# Nanobody substitutions against a PqqD family protein

The target was a PqqD family protein from Nocardioides.

Target sequence, possibly a single domain: MRIDDTTTLRRNPSALGTSTGDTMVLLDERGEYLELNPVGVSVWECLEQPTTFGALVLLLATEYGAAAAQVRGDVLPFLDELAERGLVLLT

Starting nanobody, numbered sequentially along the chain: QWQLVESGGGLVQAGGSLRLSCTASGFIFSEHFMGWYRQTAGNEREWVAFIVRDGSAFYADSVKGRFTISRDNAKNTVYLQMNSLKPEDTAVYYCAADHRDGRSKSWGQGTPVTVSS

The predicted pose of the binder on its target:
């Protein structure tokens, strides 16, 4: 699956989430989970509404005071994993 | 060597209750998420309930409001309180410990539950 700046990302409505200490756990309908670190929590929160990858990168770059290229490199593999697990939908 | 031993299954009439227990050894119980699954003949295992390290829980829609998962880290034990049981809850119930990768699980041998009408 290839994600570019125009790819729209959205939460799968079947995903369940809960906070656990300083992190969050996302659970799919099969009982498989992904534990999110603080950056992952920020990504998930940004996806409360459908959001393009390009817009997501800009939001996170501003939030963390980081270069867009660094944010892309850090976030893209994570989004690939969310999509592979069916927790995020791509359009 | 991770070991999970379920107990508390049996025969119960519809509307009744059972409490399942699963005792764990061979790993640091408090660091792992735990779950209950069930399987009927000819079907794949179905997720029932899941509990994270701090005790927060998720439930399959089919059991919400009737089943409660809990854990006692001092006893290395996870529980499933099953209330308002229905014949469709009849299954072998399995305890599972996840391997912190969100996919791999260690399984108990299962405890059969039969709910008669």
């Amino acid at each position: 699956m290839r994600i570019d700046d125009t790819t729209t990302l959205r939460r799968n409505p079947s995903a369940l989430g809960t906070s656990t200490g300083d992190t969050m756990v996302l659970l799919d309908e099969r009982g498989e989970y992904l534990e999110l670190n603080p950056v992952g929590v920020s990504v998930w929160e940004c996806l409360e509404q459908p959001t393009t990858f390009g817009a997501l990168v800009l939001l996170l770059a501003t939030e963390y005071g980081a270069a867009a290229a660094q944010v892309r490199g850090d976030v893209l593999p994570f989004l690939d994993e969310l999509a592979e697990r069916g927790l995020v939908l791509l359009t | 060597q991770w070991q999970l031993v379920e107990s508390g299954g049996g025969l119960v009439q519809a509307g009744g209750s059972l409490r399942l227990s699963c005792t764990a050894s061979g790993f640091i119980f408090s660091e792992h998420f735990m779950g209950w699954y069930r399987q009927t003949a000819g079907n794949e295992r179905e997720w029932v309930a899941f509990i994270v390290r701090d005790g927060s829980a998720f439930y399959a829609d089919s059991v919400k409001g009737r089943f409660t998962i809990s854990r006692d880290n001092a006893k290395n034990t996870v529980y499933l309180q099953m209330n308002s049981l229905k014949p469709e809850d009849t299954a072998v119930y399995y305890c599972a410990a996840d391997h912190r990768d969100g996919r791999s699980k260690s399984w108990g041998q299962g405890t059969p539950v039969t709910v008669s009408s």

All structures and binding effects described here were computed, and none was measured.

## 1. F33Y

F33Y, in the binder's CDR1, was predicted to impair binding. The original phenylalanine lay against target V25 and Y33. Tyrosine added only a hydroxyl, yet the mutant could not be placed reliably on the target, leaving the cause unclear. The starting design remained the incumbent.

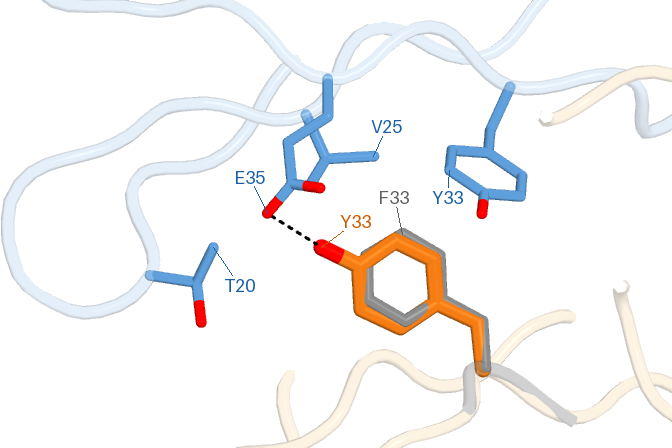
Binder F33Y, with the old side chain in gray, the new one in orange, and target T20, V25, Y33 and E35 in blue. Only one of the repeated predictions is pictured each time, with dashes for its possible hydrogen bonds; the description keeps to bonds found in a majority of the models.

## 2. R53N + R100T

The predicted effect of R53N + R100T was strongly negative. Binder R53 in CDR2 had formed a salt bridge with target E35, while R100 in CDR3 only grazed target Y33. No dependable complex emerged. Removing positive charge beside an acidic residue was a plausible cause, although neither substitution was isolated. Both were discarded.

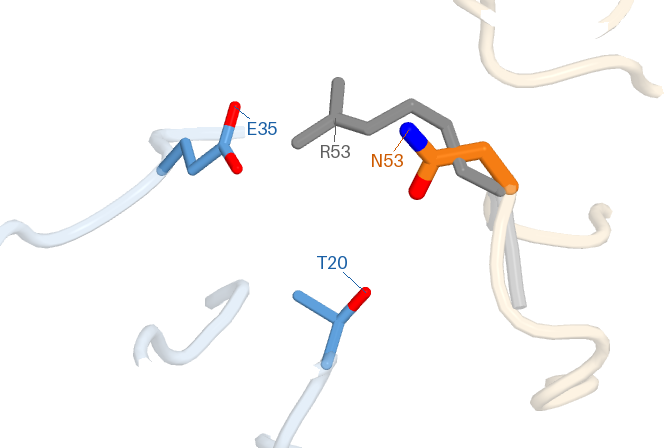
Binder R53N overlaid on the earlier design's pose, with target T20 and E35.

## 3. F33H

F33H was predicted to be harmless, with no clear gain. Histidine kept the contact with target Y33 but lost that with target V25, suggesting that a flat ring against the tyrosine mattered more than reaching the valine. The incumbent kept F33.

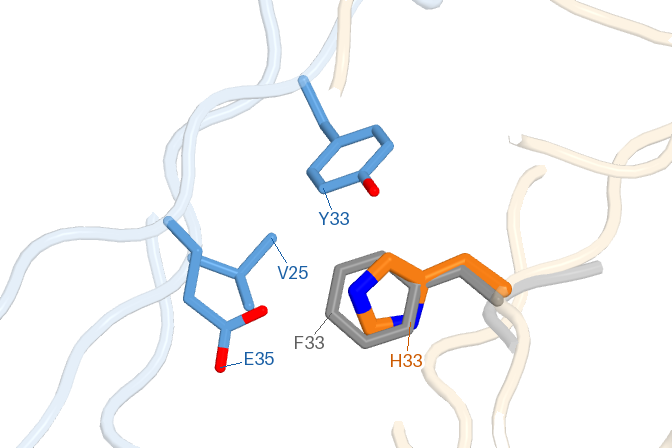
Binder F33H beside target V25, Y33 and E35.

## 4. F33I

F33I was predicted to be very damaging. Whereas phenylalanine had met target V25 and Y33, this mutant had no trustworthy placement. Isoleucine is hydrophobic but branches near the backbone, so the contrast with histidine suggested that shape counted for more than greasiness. It was not kept.

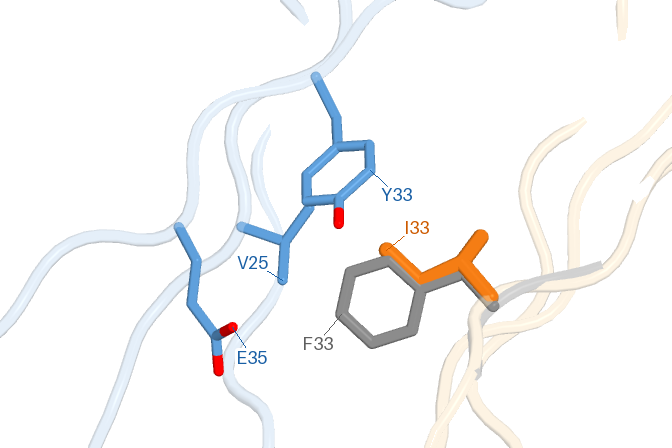
Binder F33I superimposed on the earlier design's pose, near target V25, Y33 and E35.

## 5. R103W

In CDR3, R103W was predicted to impair binding severely. The arginine had made salt bridges with target E32 and E84, while lying against the like-charged target R85. Tryptophan removed that possible repulsion, but the binding mode became uncertain. Lost charge pairing or added bulk may have outweighed any relief, and R103 stayed.

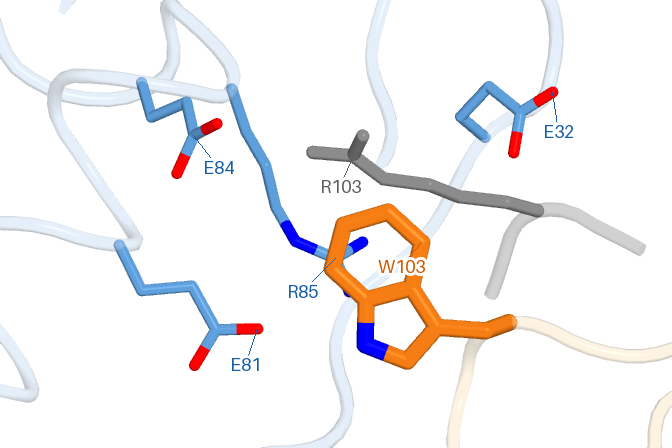
Binder R103W with target E32, E81, E84 and R85.

## 6. F33M + R103S

Together, F33M + R103S were predicted to be very harmful. They removed both the ring facing target V25 and Y33 and the charge paired with target E32 and E84. Either loss could have explained the absence of a credible complex, and the incumbent stood.

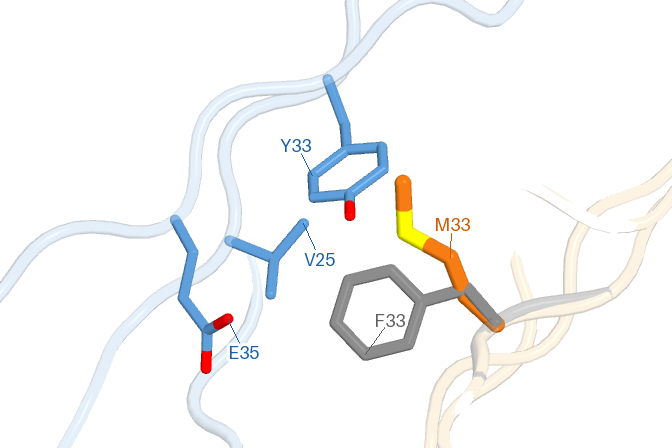
Binder F33M laid over the earlier design's pose, with target V25, Y33 and E35.

## 7. F58L

F58L, in CDR2, was predicted to improve binding. Leucine covered the same target residues as phenylalanine: L16, G17, T18 and L27. Elsewhere, binder F50 reached target V25 and binder S56 met target T18. In the framework, Y37 gained a hydrogen bond to the backbone of target R30, while W47 lost touch with that residue. The smaller hydrophobic side chain may have let its neighbours settle against the target's strands. This mutant became the incumbent.

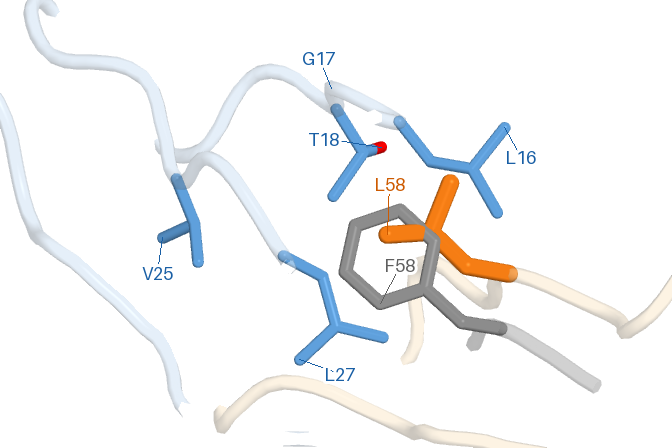
Binder F58L among target L16, G17, T18, V25 and L27.

## 8. D54L

For D54L, also in CDR2, the predicted effect was positive. Aspartate had rested against T20 in a target loop, whereas leucine only brushed it, and binder V52 lost its contact with target V25. These thinner contacts did not explain the gain. L54 was carried forward alongside L58.

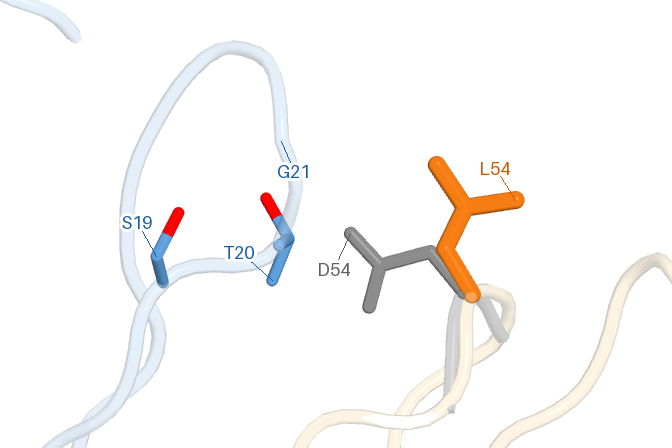
Binder D54L beside target S19, T20 and G21.

## 9. D98M + G102F

The CDR3 pair D98M + G102F was predicted to be highly damaging. Binder D98 had leaned on target Y33, and binder G102 had shared a backbone-to-backbone hydrogen bond with it. The mutant gave no reliable arrangement. Glycine permits backbone shapes that phenylalanine disfavors, so the loop may have been distorted, though D98M could also have been responsible. Neither was retained.

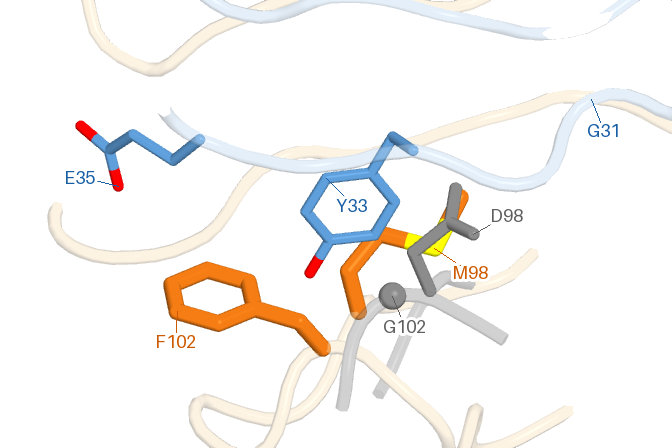
Binder D98M + G102F with target G31, Y33 and E35.

## 10. V52Q + D98V

V52Q + D98V had a strongly negative predicted effect. In the incumbent, V52 of CDR2 touched target T20 and D98 touched target Y33, but the mutant's contacts could not be established. A longer polar side chain at 52 or an uncharged, branched one at 98 might have upset the fit. The pair was dropped.

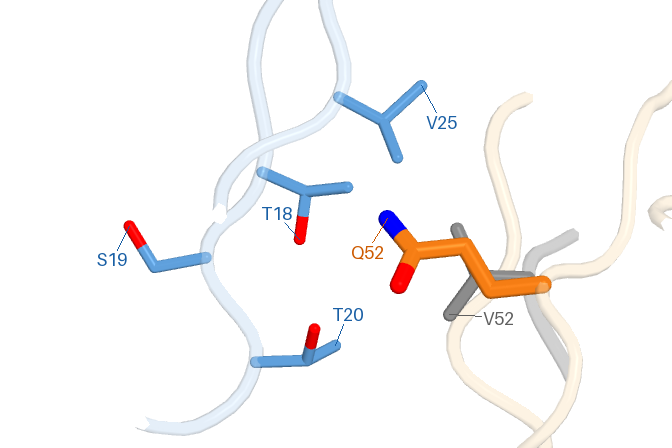
Binder V52Q near target T18, S19, T20 and V25.

## 11. L54D + K105R

L54D + K105R was predicted to impair binding greatly. The restored aspartate skimmed target S19, T20 and G21, and binder V52 regained target V25. In CDR3, R105 kept lysine's hydrogen bond to the backbone of target G31 and added a salt bridge with target E32.

However, binder R103 no longer rested on E32, and binder Y37 and G102 lost their hydrogen bonds to the backbones of target R30 and Y33, respectively. The new salt bridge may have come at the expense of that network, although the two substitutions were not separated here. The incumbent was unchanged.

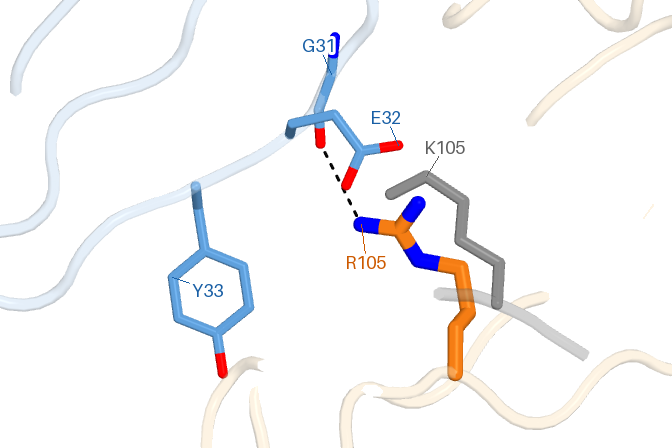
Binder K105R with target G31, E32 and Y33.

## 12. F33Y + S104T

F33Y + S104T was predicted to be advantageous. The binder's new tyrosine stayed against target Y33, gave up target V25, and both touched and hydrogen-bonded to target E35, whose carboxylate suits a hydroxyl donor. Position 104 in CDR3 made no lasting target contact before or after.

F33Y alone had been predicted to harm the starting design, so its value apparently depended on T104, on the leucines acquired since, or on both. Neither substitution could take sole credit, and both entered the incumbent.

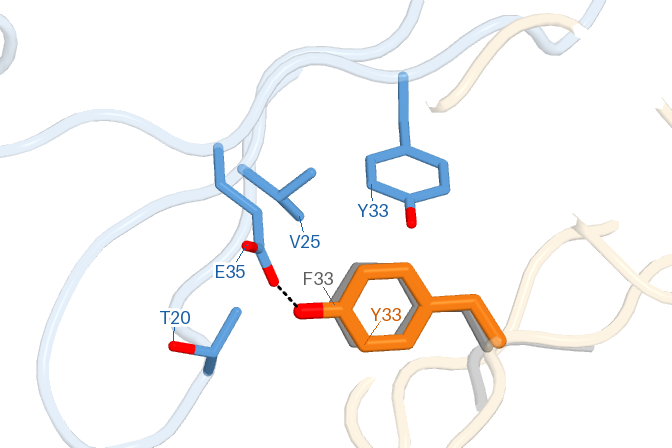
Binder F33Y alongside target T20, V25, Y33 and E35.

## 13. Y33V

Binder Y33V was predicted to be very harmful. It removed the ring against target Y33 and the hydroxyl bonded to target E35, and no convincing complex remained. Like isoleucine, valine probably could not supply the flat surface this site favored. Tyrosine stayed.

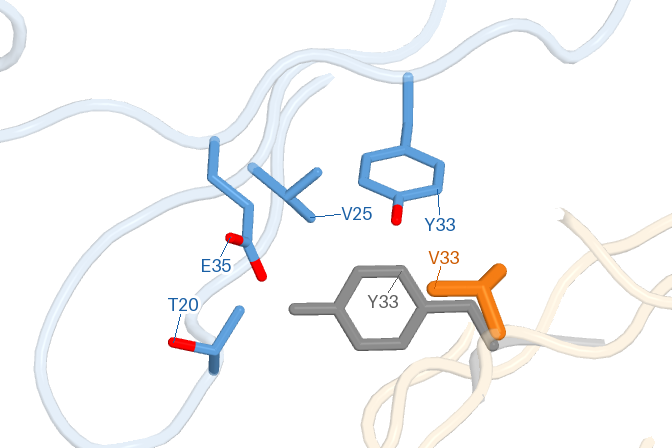
Binder Y33V overlaid on the earlier design's pose, with target T20, V25, Y33 and E35.

## 14. L54D

The reversion L54D was predicted to be tolerated, leaving binding about level. Aspartate restored fuller contact with target T20. Binder Y33 also reached target V25, the backbone of binder R100 hydrogen-bonded to target Y33, and binder R103 formed a salt bridge with target E32.

These additions brought no net benefit, so L54 was kept. Leucine's earlier advantage seemed to depend on context, and K105R became the likelier culprit in mutant 11, although the background differed.

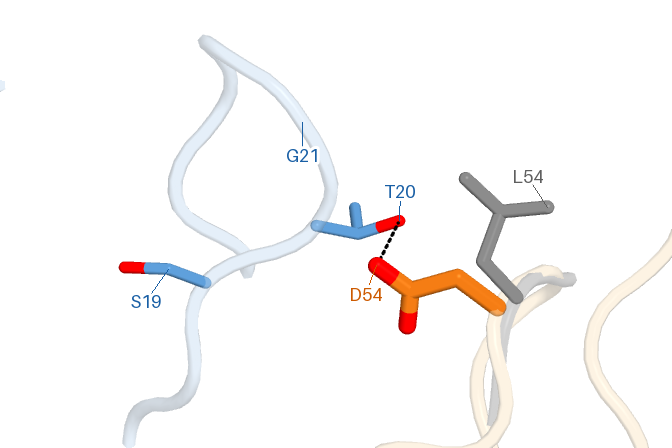
Binder L54D near target S19, T20 and G21.

## 15. L54S + D98W

The predicted effect of L54S + D98W was sharply negative. Serine made only glancing contact with target S19 and T20. Tryptophan kept position 98 against target Y33, pressed on target G31 and hydrogen-bonded to its backbone, while binder Y33 gained target V25.

In exchange, binder Y37 lost its bond to target R30, W47 left target G31, and R103 left target R85. The bulky indole may have displaced these neighbours, though a role for serine was not excluded. Neither substitution advanced.

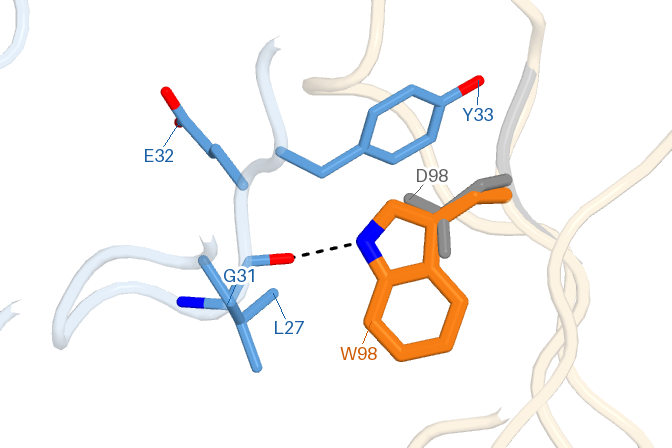
Binder D98W among target L27, G31, E32 and Y33.

## 16. Y33N + D98Q

Y33N + D98Q was predicted to be severely damaging. Both new side chains still touched target Y33, and binder V52 gained target V25, but asparagine did not reach target E35. Glutamine hydrogen-bonded to the backbone of target G31 as binder K105 lost its own bond there. That exchange probably offered little to offset the missing ring, and the incumbent held.

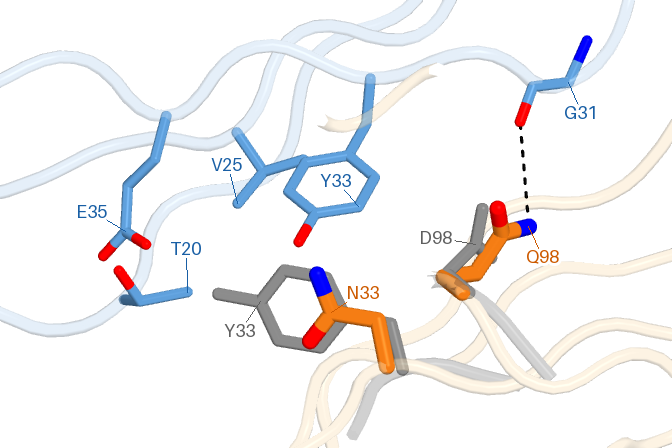
Binder Y33N + D98Q with target T20, V25, G31, Y33 and E35.

## 17. Y33A

Binder Y33A was predicted to impair binding heavily. A methyl group could hardly replace tyrosine's contacts with target Y33 and E35, and the mutant's position on the target was uncertain. It was rejected, strengthening the case for a ring here.

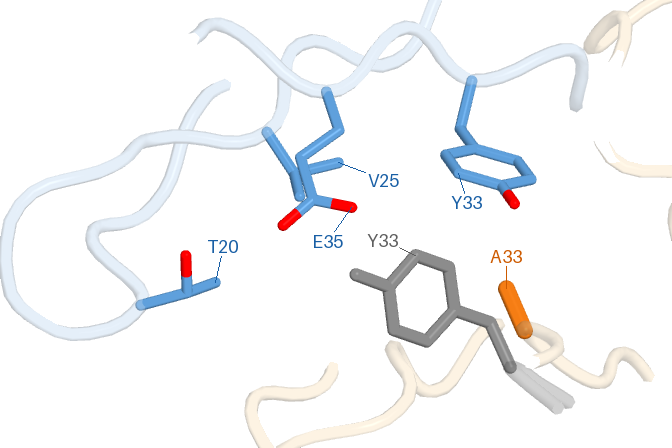
Binder Y33A superimposed on the earlier design's pose, beside target T20, V25, Y33 and E35.

## 18. F50L

F50L, in CDR2, had a large negative predicted effect. Phenylalanine had spanned target V25, L27 and Y33, whereas leucine reached only L27. Binder Y33 picked up target V25, apparently without compensating. The same exchange had preserved every contact of position 58, but here it probably left a hydrophobic patch poorly covered. F50 was retained.

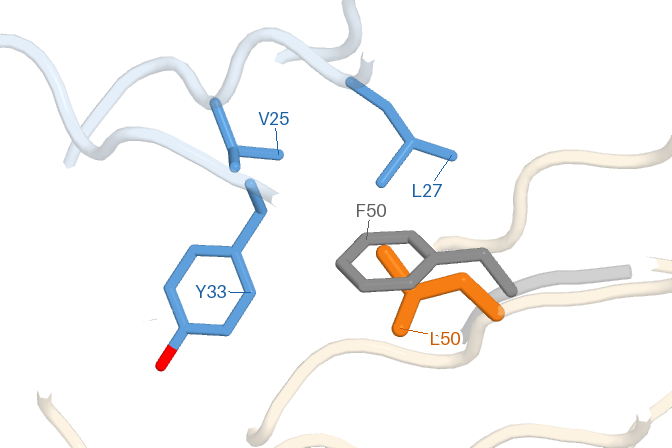
Binder F50L with target V25, L27 and Y33.

## 19. R100M

R100M, in CDR3, was predicted to be very harmful. The arginine had only marginal contact with target Y33, yet the mutant yielded no dependable complex. Direct contacts did not explain this, although an effect on loop shape or on attraction to the acidic target was possible. The result also suggested that R100T could have contributed in mutant 2. R100 stayed.

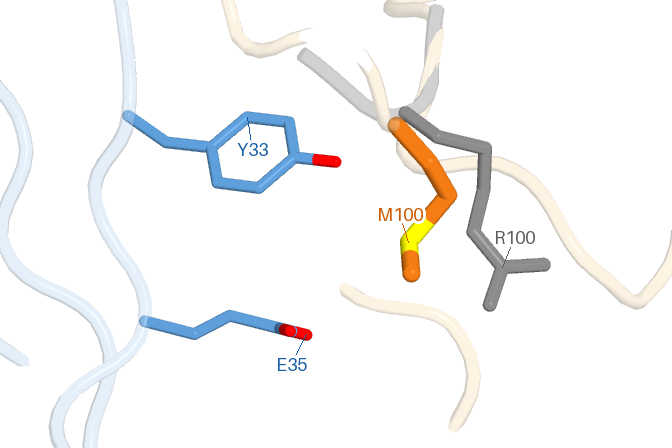
Binder R100M laid over the earlier design's pose, with target Y33 and E35.

## The resulting design

The best design carried F33Y + D54L + F58L + S104T. It was predicted to bind far better than the starting nanobody, and its interface was modelled with confidence.

Final sequence: QWQLVESGGGLVQAGGSLRLSCTASGFIFSEHYMGWYRQTAGNEREWVAFIVRLGSALYADSVKGRFTISRDNAKNTVYLQMNSLKPEDTAVYYCAADHRDGRTKSWGQGTPVTVSS

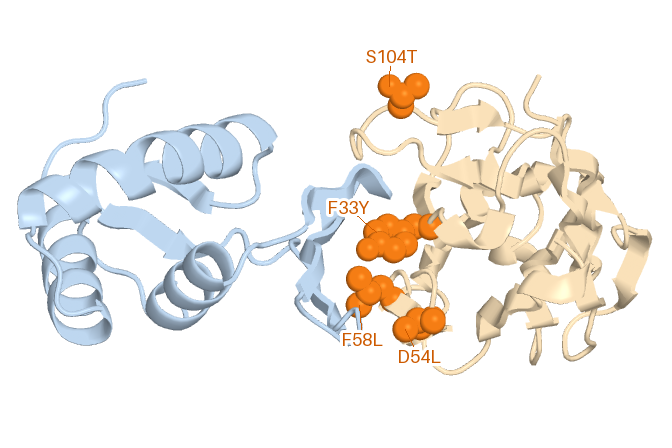
The final complex, with the target in pale blue, the binder in pale orange, and side chains that differ from the start as orange spheres.

## What the predictions favored

The predictions favored hydrophobic cover for the target's strands: binder W47 over target L16 and L27, L58 over target L16 to T18 and L27, and F50 across target V25, L27 and Y33. Leucine was preferred at 58 and the larger phenylalanine at 50. Binder position 33 favored a flat ring against target Y33, with tyrosine also bonding to target E35 in the final background. Position 54 accepted either leucine or aspartate in that background.

Polar contacts surrounded this patch. Binder R53 paired with target E35, and R103 with target E84. Binder Y37, S56 and K105 hydrogen-bonded to the target backbone at R30, S19 and G31, respectively, while the backbones of binder H99 and G102 held target Y33.

The predictions argued against small or branched aliphatic residues at binder position 33 and against giving up R100 or R103. They also supported keeping binder V52, R53, D98, G102 and K105, though these were changed only in double mutants. A new hydrogen bond or salt bridge near target G31 and E32 was no advantage in the mutants that lost established backbone hydrogen bonds along the way.